Substitutions in a minibinder against an Escherichia UTRA domain-containing protein

The target is a UTRA domain-containing protein from Escherichia.

Target sequence: MGYIPLSDIIRKNLELDIHVHTVFCIKRIRYMGSTPLGIQTSWLALNDGQEITLEELLATGSLYILLEEKLAIKPLEATEIISARLPSPLERQLLELTADDVVLSCTRVTLSVERKPMEYVEMVYPASRYSYKARITKDSFSV

Starting binder sequence: RKIFIRKYNKYELVLEDDDGNIYVIPRYKLMIDGILEFRINGKLYVISARKVDGKVKFRIFYIDEDTGDVEEVEVESDFELSDDDDF

Every structure and binding change described here is a computational prediction, not an experimental observation.

1. Introducing Asp33Asn+Gly34Ser+Ile35Leu into the binder sharply lowers its predicted affinity. These positions lie on the binder's fourth strand, where residues 33 and 35 form backbone hydrogen bonds with target Ile29 and Lys27, respectively. Those bonds survive, as does the packing of residue 33 on target Tyr31, and Ser34 makes as little contact as the glycine. Leu35 trades target Arg28 for Leu94. Such modest changes do not explain the size of the loss, and no one substitution can be blamed. The starting binder remains the current lead.

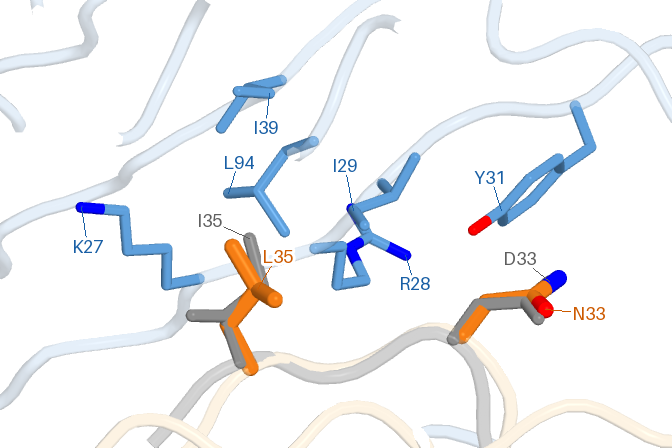
Ile35Leu and Asp33Asn near target Lys27, Arg28, Ile29, Tyr31 and Leu94, with old side chains in gray, new ones in orange and target residues in blue. Only one of the repeated predictions is pictured each time, with dashes for its possible hydrogen bonds; only those that persist from model to model count as bonds in the text.

2. Ile35Leu+Arg50Lys+Phe87Leu — predicted call: much worse. The model finds no reliable bound arrangement. In the current lead, Ile35 packs along target residues 27 to 29, while Arg50, on the fifth strand, lies against target Tyr31 and hydrogen-bonds to the backbone of target Gly33. The binder's terminal Phe87 only grazes the target. Lysine keeps arginine's charge but lacks its flat guanidinium group, which may matter beside an aromatic ring, though this design cannot isolate that effect.

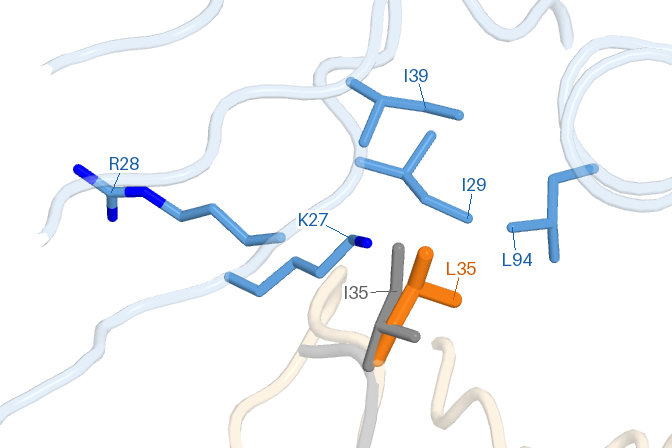
Ile35Leu, with the variant laid onto the earlier design's pose, near target Lys27, Arg28, Ile29, Ile39 and Leu94.

3. Under Ser48Asp, the binder's predicted affinity moves steeply downward. Ser48, on the fifth strand, sits at the edge of contact with target Ile29. With aspartate the pose shifts: the new residue hydrogen-bonds to the backbone of target Met1 and packs on Leu54, and binder Met31 gains target Arg28. A carboxylate is probably unwelcome beside the hydrophobic Ile29, and the new contacts do not compensate.

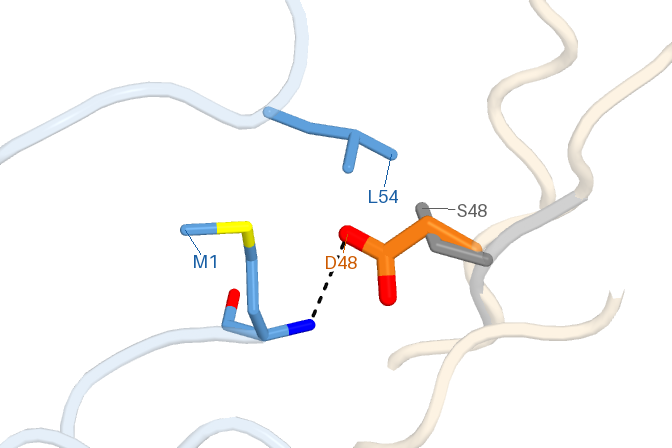
Ser48Asp, with the old binder laid onto the new pose, near target Met1 and Leu54.

4. On the matter of Tyr28Glu, predicted binding improves. Both side chains at this binder loop position only brush target Met1 and Leu54, so the contacts offer no explanation. One possibility is that a negative charge complements the basic target strand carrying Lys27, Arg28 and Arg30, although no salt bridge appears. This design becomes the current lead, and Glu28 is carried forward.

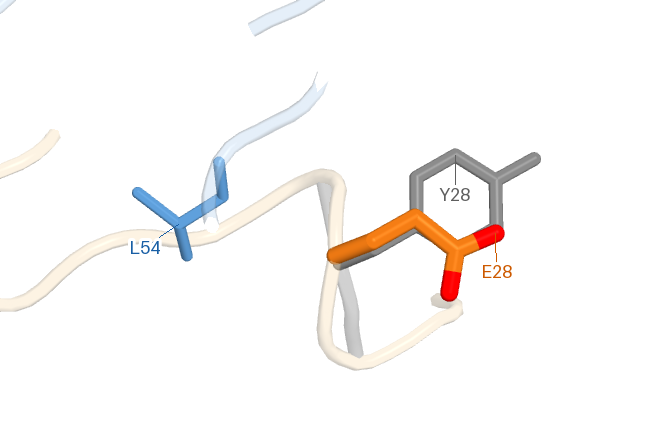
Tyr28Glu beside target Leu54.

5. Introducing Ser48Thr leaves predicted affinity about where it is. Threonine lightly touches target Leu94 as well as Ile29. Elsewhere, binder Met31 gains target Met1 and Ile26, and binder Ile35 gains Ile39, while the salt bridge from binder Arg59 to target Glu96 disappears. Position 48 seems to accept a small neutral side chain far more readily than aspartate. The current lead is unchanged.

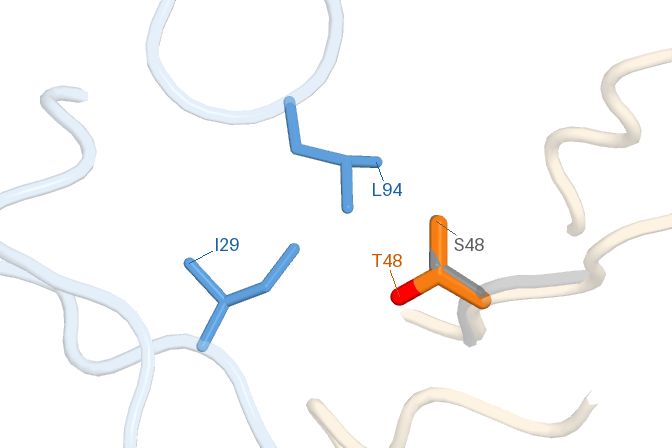
Ser48Thr near target Ile29 and Leu94.

6. Lys29Leu+Met31Tyr+Val46Phe — computed call: much worse. Binder loop residue 29 loses its backbone hydrogen bond to target Met1. In the same loop, the new tyrosine keeps methionine's contact with target Leu54, packs on Met1, Lys27 and Arg28, and hydrogen-bonds to the Lys27 backbone. On the fifth strand, Phe46 rests on target Leu90 as valine does. The lost bond or the added bulk could be responsible; either way, broader contact does not ensure a better prediction.

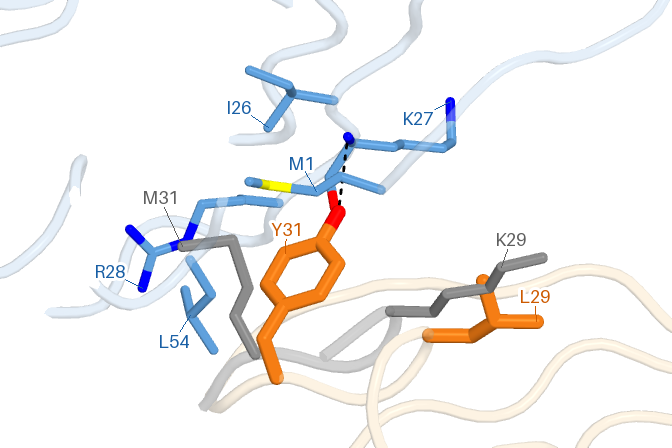
Met31Tyr and Lys29Leu near target Met1, Ile26, Lys27, Arg28 and Leu54.

7. Under Phe4Thr, modelled affinity hardly moves. Neither side chain at this position on the binder's first strand has a lasting contact with the target, which probably explains why removing the ring matters so little. The substitution is not kept.

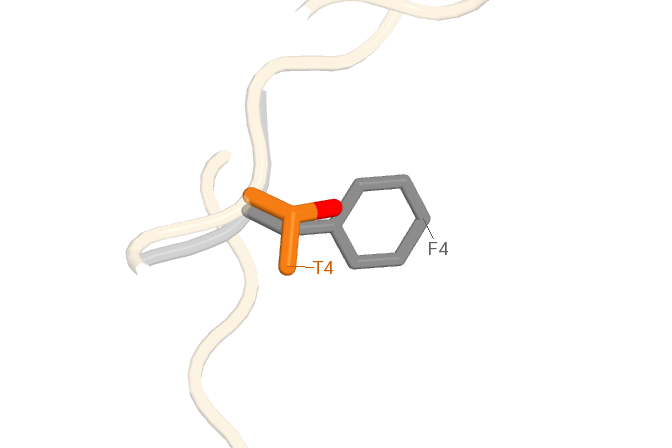
Phe4Thr, with no target residue close enough to be drawn.

8. On the matter of Asp33Ile, predicted binding suffers badly. Residue 33 keeps its backbone bond to target Ile29 but leaves target Tyr31 for Arg28 and Leu54, and the pose shifts. The backbone bonds from binder Lys29 to target Met1 and from binder Ile35 to target Lys27 are lost, as is Met31's packing on target Leu54. New contacts with target Leu54, Leu58 and Leu94 do not make up for this. The branched hydrophobic side chain appears to favor a placement that spoils the strand pairing.

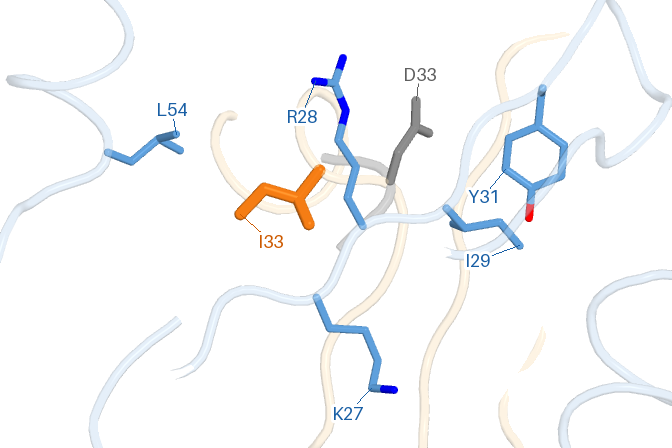
Asp33Ile near target Lys27, Arg28, Ile29, Tyr31 and Leu54.

9. Introducing Leu13Ile+Lys43Glu+Asp86Leu keeps predicted affinity roughly level. These positions, on the binder's second strand, fifth strand and tail, make no persistent target contact before or after. That likely explains why even a charge reversal passes unnoticed. None is carried forward.

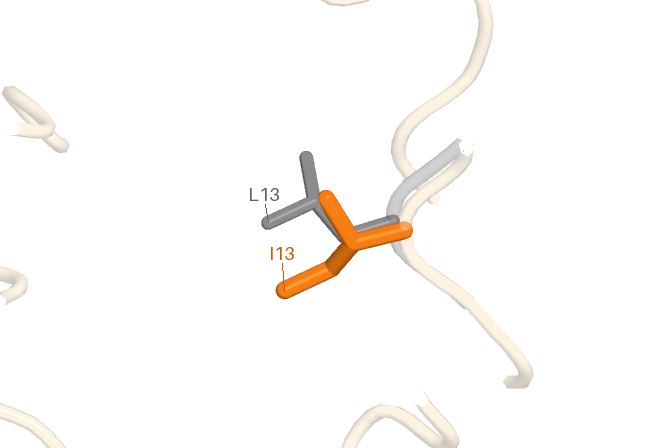
Leu13Ile, with no target residue near enough to show.

10. Lys29Asp+Asp33Asn+Ile35Leu — predicted call: much worse. All three positions keep their backbone bonds to the target. Leu35 again exchanges target Arg28 for Leu94, binder Met31 gains target Met1 and Ile26, and binder Arg59 loses its salt bridge. That bridge also goes in design 5 at no evident cost, so it is an unlikely cause. Suspicion falls on Asp33Asn+Ile35Leu, shared with design 1, although neither substitution is tested alone.

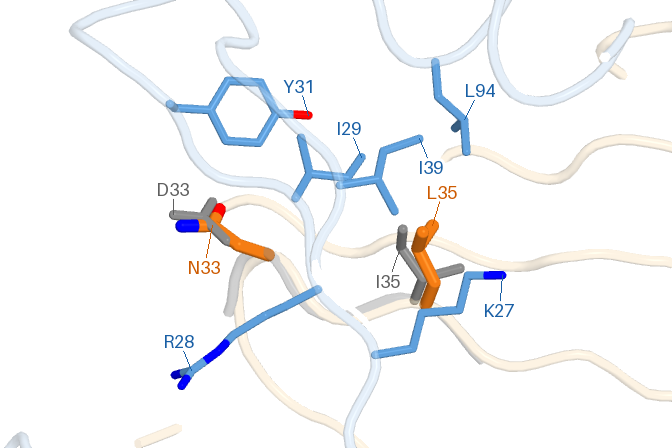
Ile35Leu and Asp33Asn beside target Lys27, Arg28, Ile29, Tyr31 and Leu94.

11. Under Arg50Trp, computed affinity moves downward. Tryptophan still packs on target Tyr31, but replaces the hydrogen bond to the Gly33 backbone with packing and a hydrogen bond at target Ser34. Binder Asp33 loses target Tyr31, while binder Ser48, Val52 and Arg59 pick up target Tyr31, Gly33 and Gln93, respectively. Arginine's combination of reach, a flat end and hydrogen-bond donors seems to suit this site better than a rigid ring. The current lead keeps Arg50.

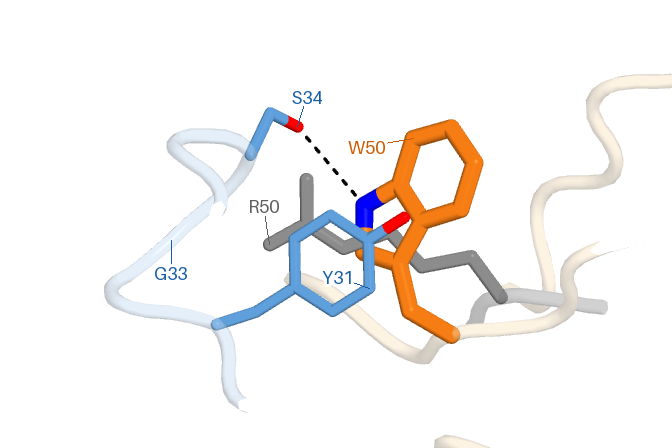
Arg50Trp near target Tyr31, Gly33 and Ser34.

12. On the matter of Lys29Gln, predicted binding is essentially unaffected. The bond to target Met1 runs through the backbone, and glutamine preserves it, so lysine's charge appears dispensable. The current lead stands.

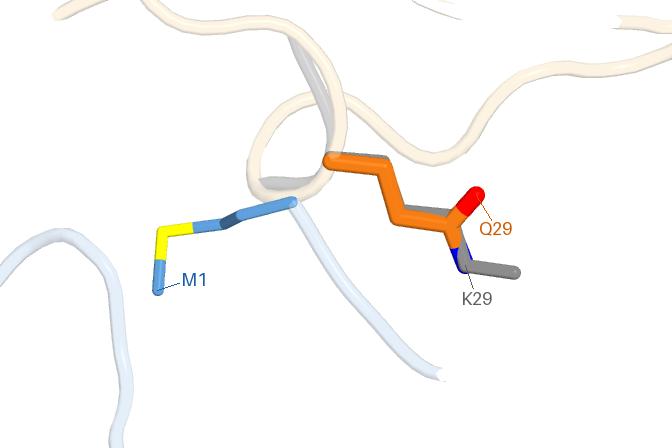
Lys29Gln beside target Met1.

13. Introducing Arg27Gln+Asp33Glu+Val46His greatly lowers predicted affinity. Binder loop residue 27 loses a marginal contact with target Leu54. Glu33 retains aspartate's contacts with target Ile29 and Tyr31, and His46 still packs on target Leu90. The contacts leave the loss unexplained, though a longer acid at 33 or a polar ring against leucine could each fit poorly.

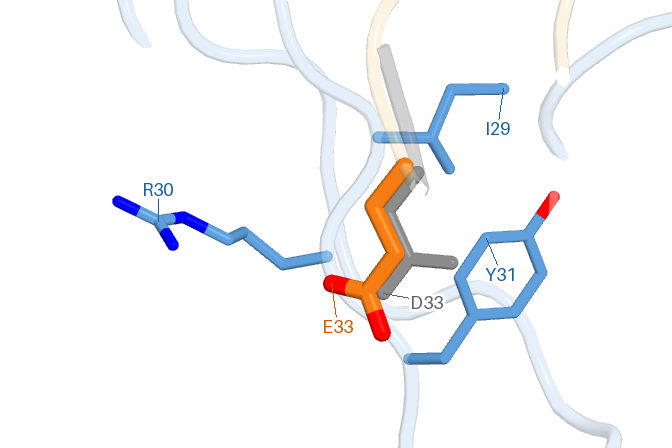
Asp33Glu near target Ile29, Arg30 and Tyr31.

14. Glu28Ile — modelled call: much worse. Like glutamate and tyrosine, isoleucine scarcely reaches target Met1 and Leu54. Read alongside design 4, this suggests that charge or polarity matters more here than packing, though isoleucine's branching could also strain the binder loop. Glu28 stays.

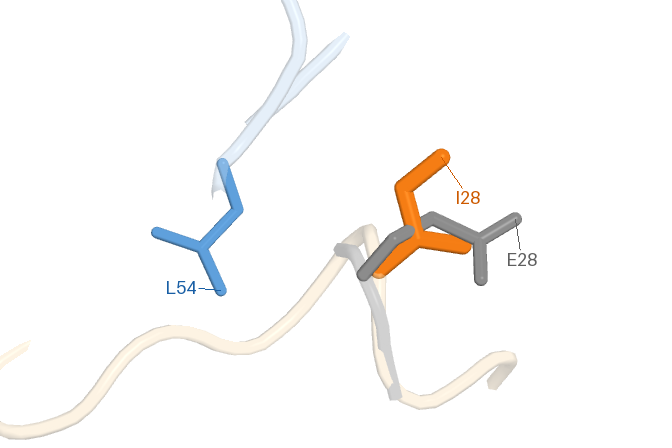
Glu28Ile beside target Leu54.

15. Under Glu28Met+Arg50Gly+Val70Asn, predicted affinity drops steeply, and no dependable pose emerges. The design removes the acid at 28 and the arginine side chain that engages target Tyr31 and Gly33. It also puts a polar amide on the seventh strand, where Val70 packs on target Pro89, Leu90 and Gln93. Each is a plausible liability, but their shares cannot be separated.

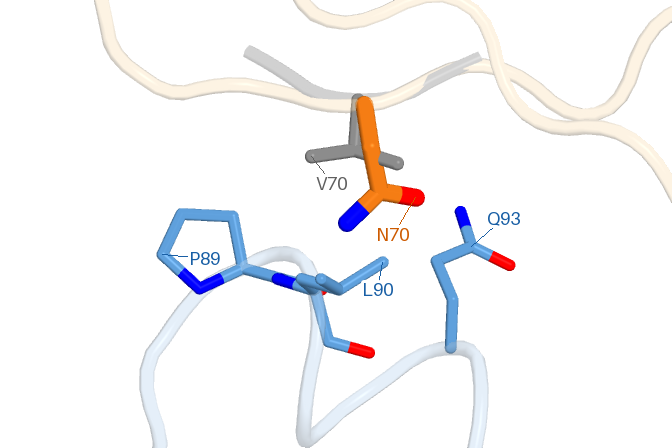
Val70Asn, with the variant laid onto the earlier design's pose, near target Pro89, Leu90 and Gln93.

16. On the matter of Asp64Asn, computed binding is little changed. This residue on the binder's sixth strand has no sustained target contact in either form, and its charge seems unimportant. The substitution is not adopted.

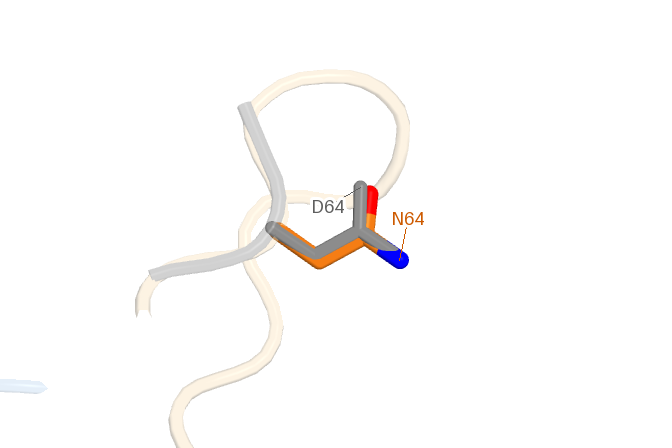
Asp64Asn, with no target residue within drawing range.

17. Introducing Tyr23Lys+Lys29Gln+Ser48Thr raises predicted affinity. Residue 23, on the binder's third strand, stays out of steady contact. Gln29 keeps the backbone bond to target Met1, and Thr48 lightly touches target Ile29 and Leu94. Binder Ile35 extends its packing to target Ile39 and Leu94, while Arg59 loses its salt bridge to target Glu96. Lys29Gln and Ser48Thr are each neutral alone, so the gain may come from their combination or indirectly from Tyr23Lys. All three join Glu28 in what is now the current lead.

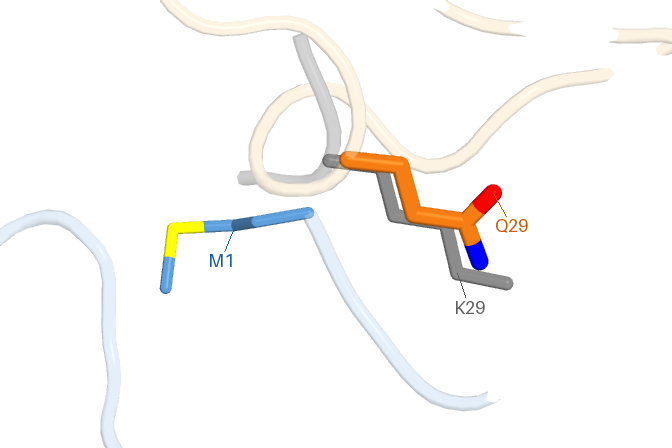
Lys29Gln next to target Met1.

18. Met31Arg+Arg50Glu+Phe61Gln — predicted call: much worse. The model cannot place this binder with confidence. In the current lead, Met31 packs on target Arg28 and Leu54, Arg50 on target Tyr31, and Phe61, from the sixth strand, on target Leu90, Gln93 and Leu94. The design sets a positive charge beside a target arginine, reverses the charge at 50 and removes a ring from a largely hydrophobic patch. Any of these could contribute.

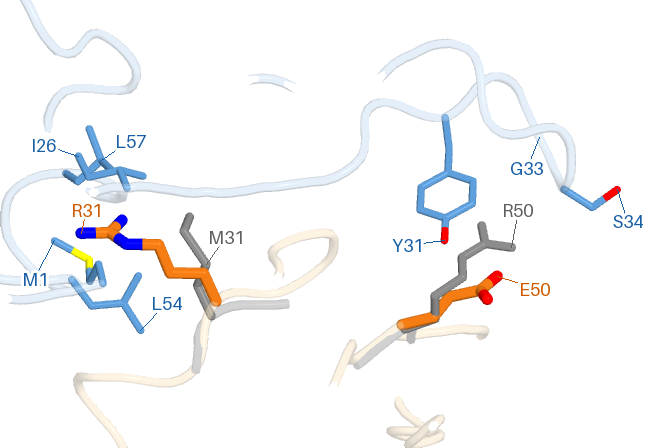
Met31Arg and Arg50Glu, with the variant laid onto the earlier design's pose, near target Met1, Ile26, Tyr31, Gly33 and Leu54.

19. Under Met31Tyr+Val46Ile+Gly68Pro, predicted affinity moves downward. The binder's new tyrosine keeps target Leu54, trades Arg28 for Met1 and hydrogen-bonds to the Lys27 backbone. Ile46 stays on target Leu90, and Pro68, on the seventh strand, skims target Pro89 as glycine does. Binder Ile35 loses its packing on target Ile39 and Leu94, which may contribute, though which substitution causes this is unclear. None is kept.

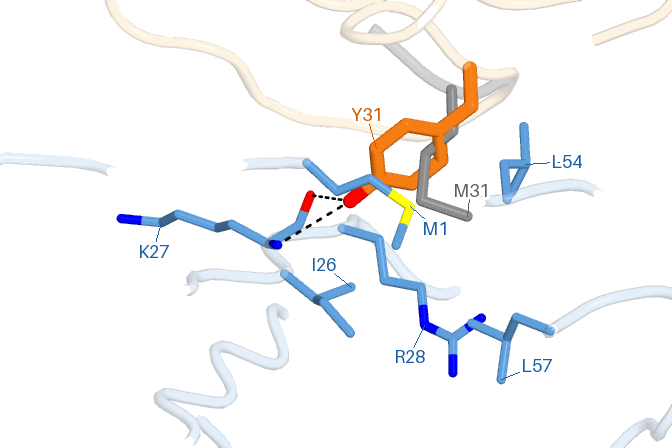
Met31Tyr near target Met1, Ile26, Lys27, Arg28 and Leu54.

Design 17 is the best overall, differing from the start by Tyr23Lys+Tyr28Glu+Lys29Gln+Ser48Thr. It is predicted to bind far better than the starting binder, with a confidently modelled interface.

Final binder sequence: RKIFIRKYNKYELVLEDDDGNIKVIPREQLMIDGILEFRINGKLYVITARKVDGKVKFRIFYIDEDTGDVEEVEVESDFELSDDDDF

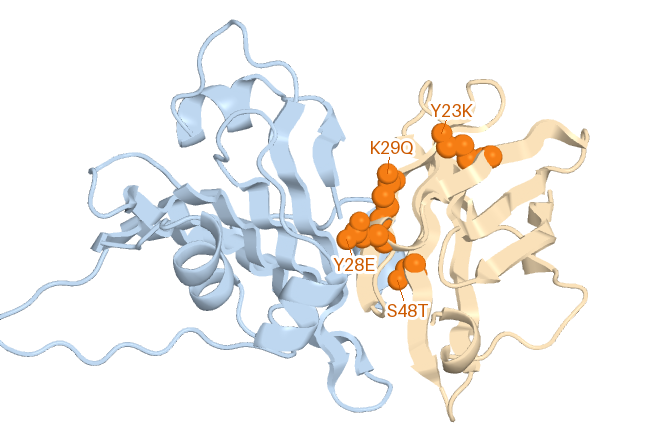
The whole final complex, with the target in pale blue, the binder in pale orange and the side chains that differ from the start as orange spheres.

The predictions favor a binder that pairs its backbone with target Lys27 and Ile29, using Asp33 and Ile35, and covers the hydrophobic surfaces nearby. Ile35 reaches target Ile39 and Leu94, Met31 lies on Arg28 and Leu54, and Val46, Phe61 and Val70 cover the helix running from target Pro89 to Leu94. These nonpolar residues are varied only in combinations, so their individual importance is inferred. Single substitutions give firmer support for Asp33 and Arg50, both against target Tyr31, for glutamate at 28, and for a small neutral residue at 48. Lysine or glutamine at 29 preserves the backbone bond to target Met1, and the salt bridge to target Glu96 appears optional.

The predictions disfavor isoleucine at binder positions 28 or 33, aspartate at 48 and tryptophan at 50. Every design that replaces Met31, Asp33, Ile35, Val46 or Arg50 is predicted to bind less well, even when the change looks conservative or adds contacts, so those side chains are the safest to retain.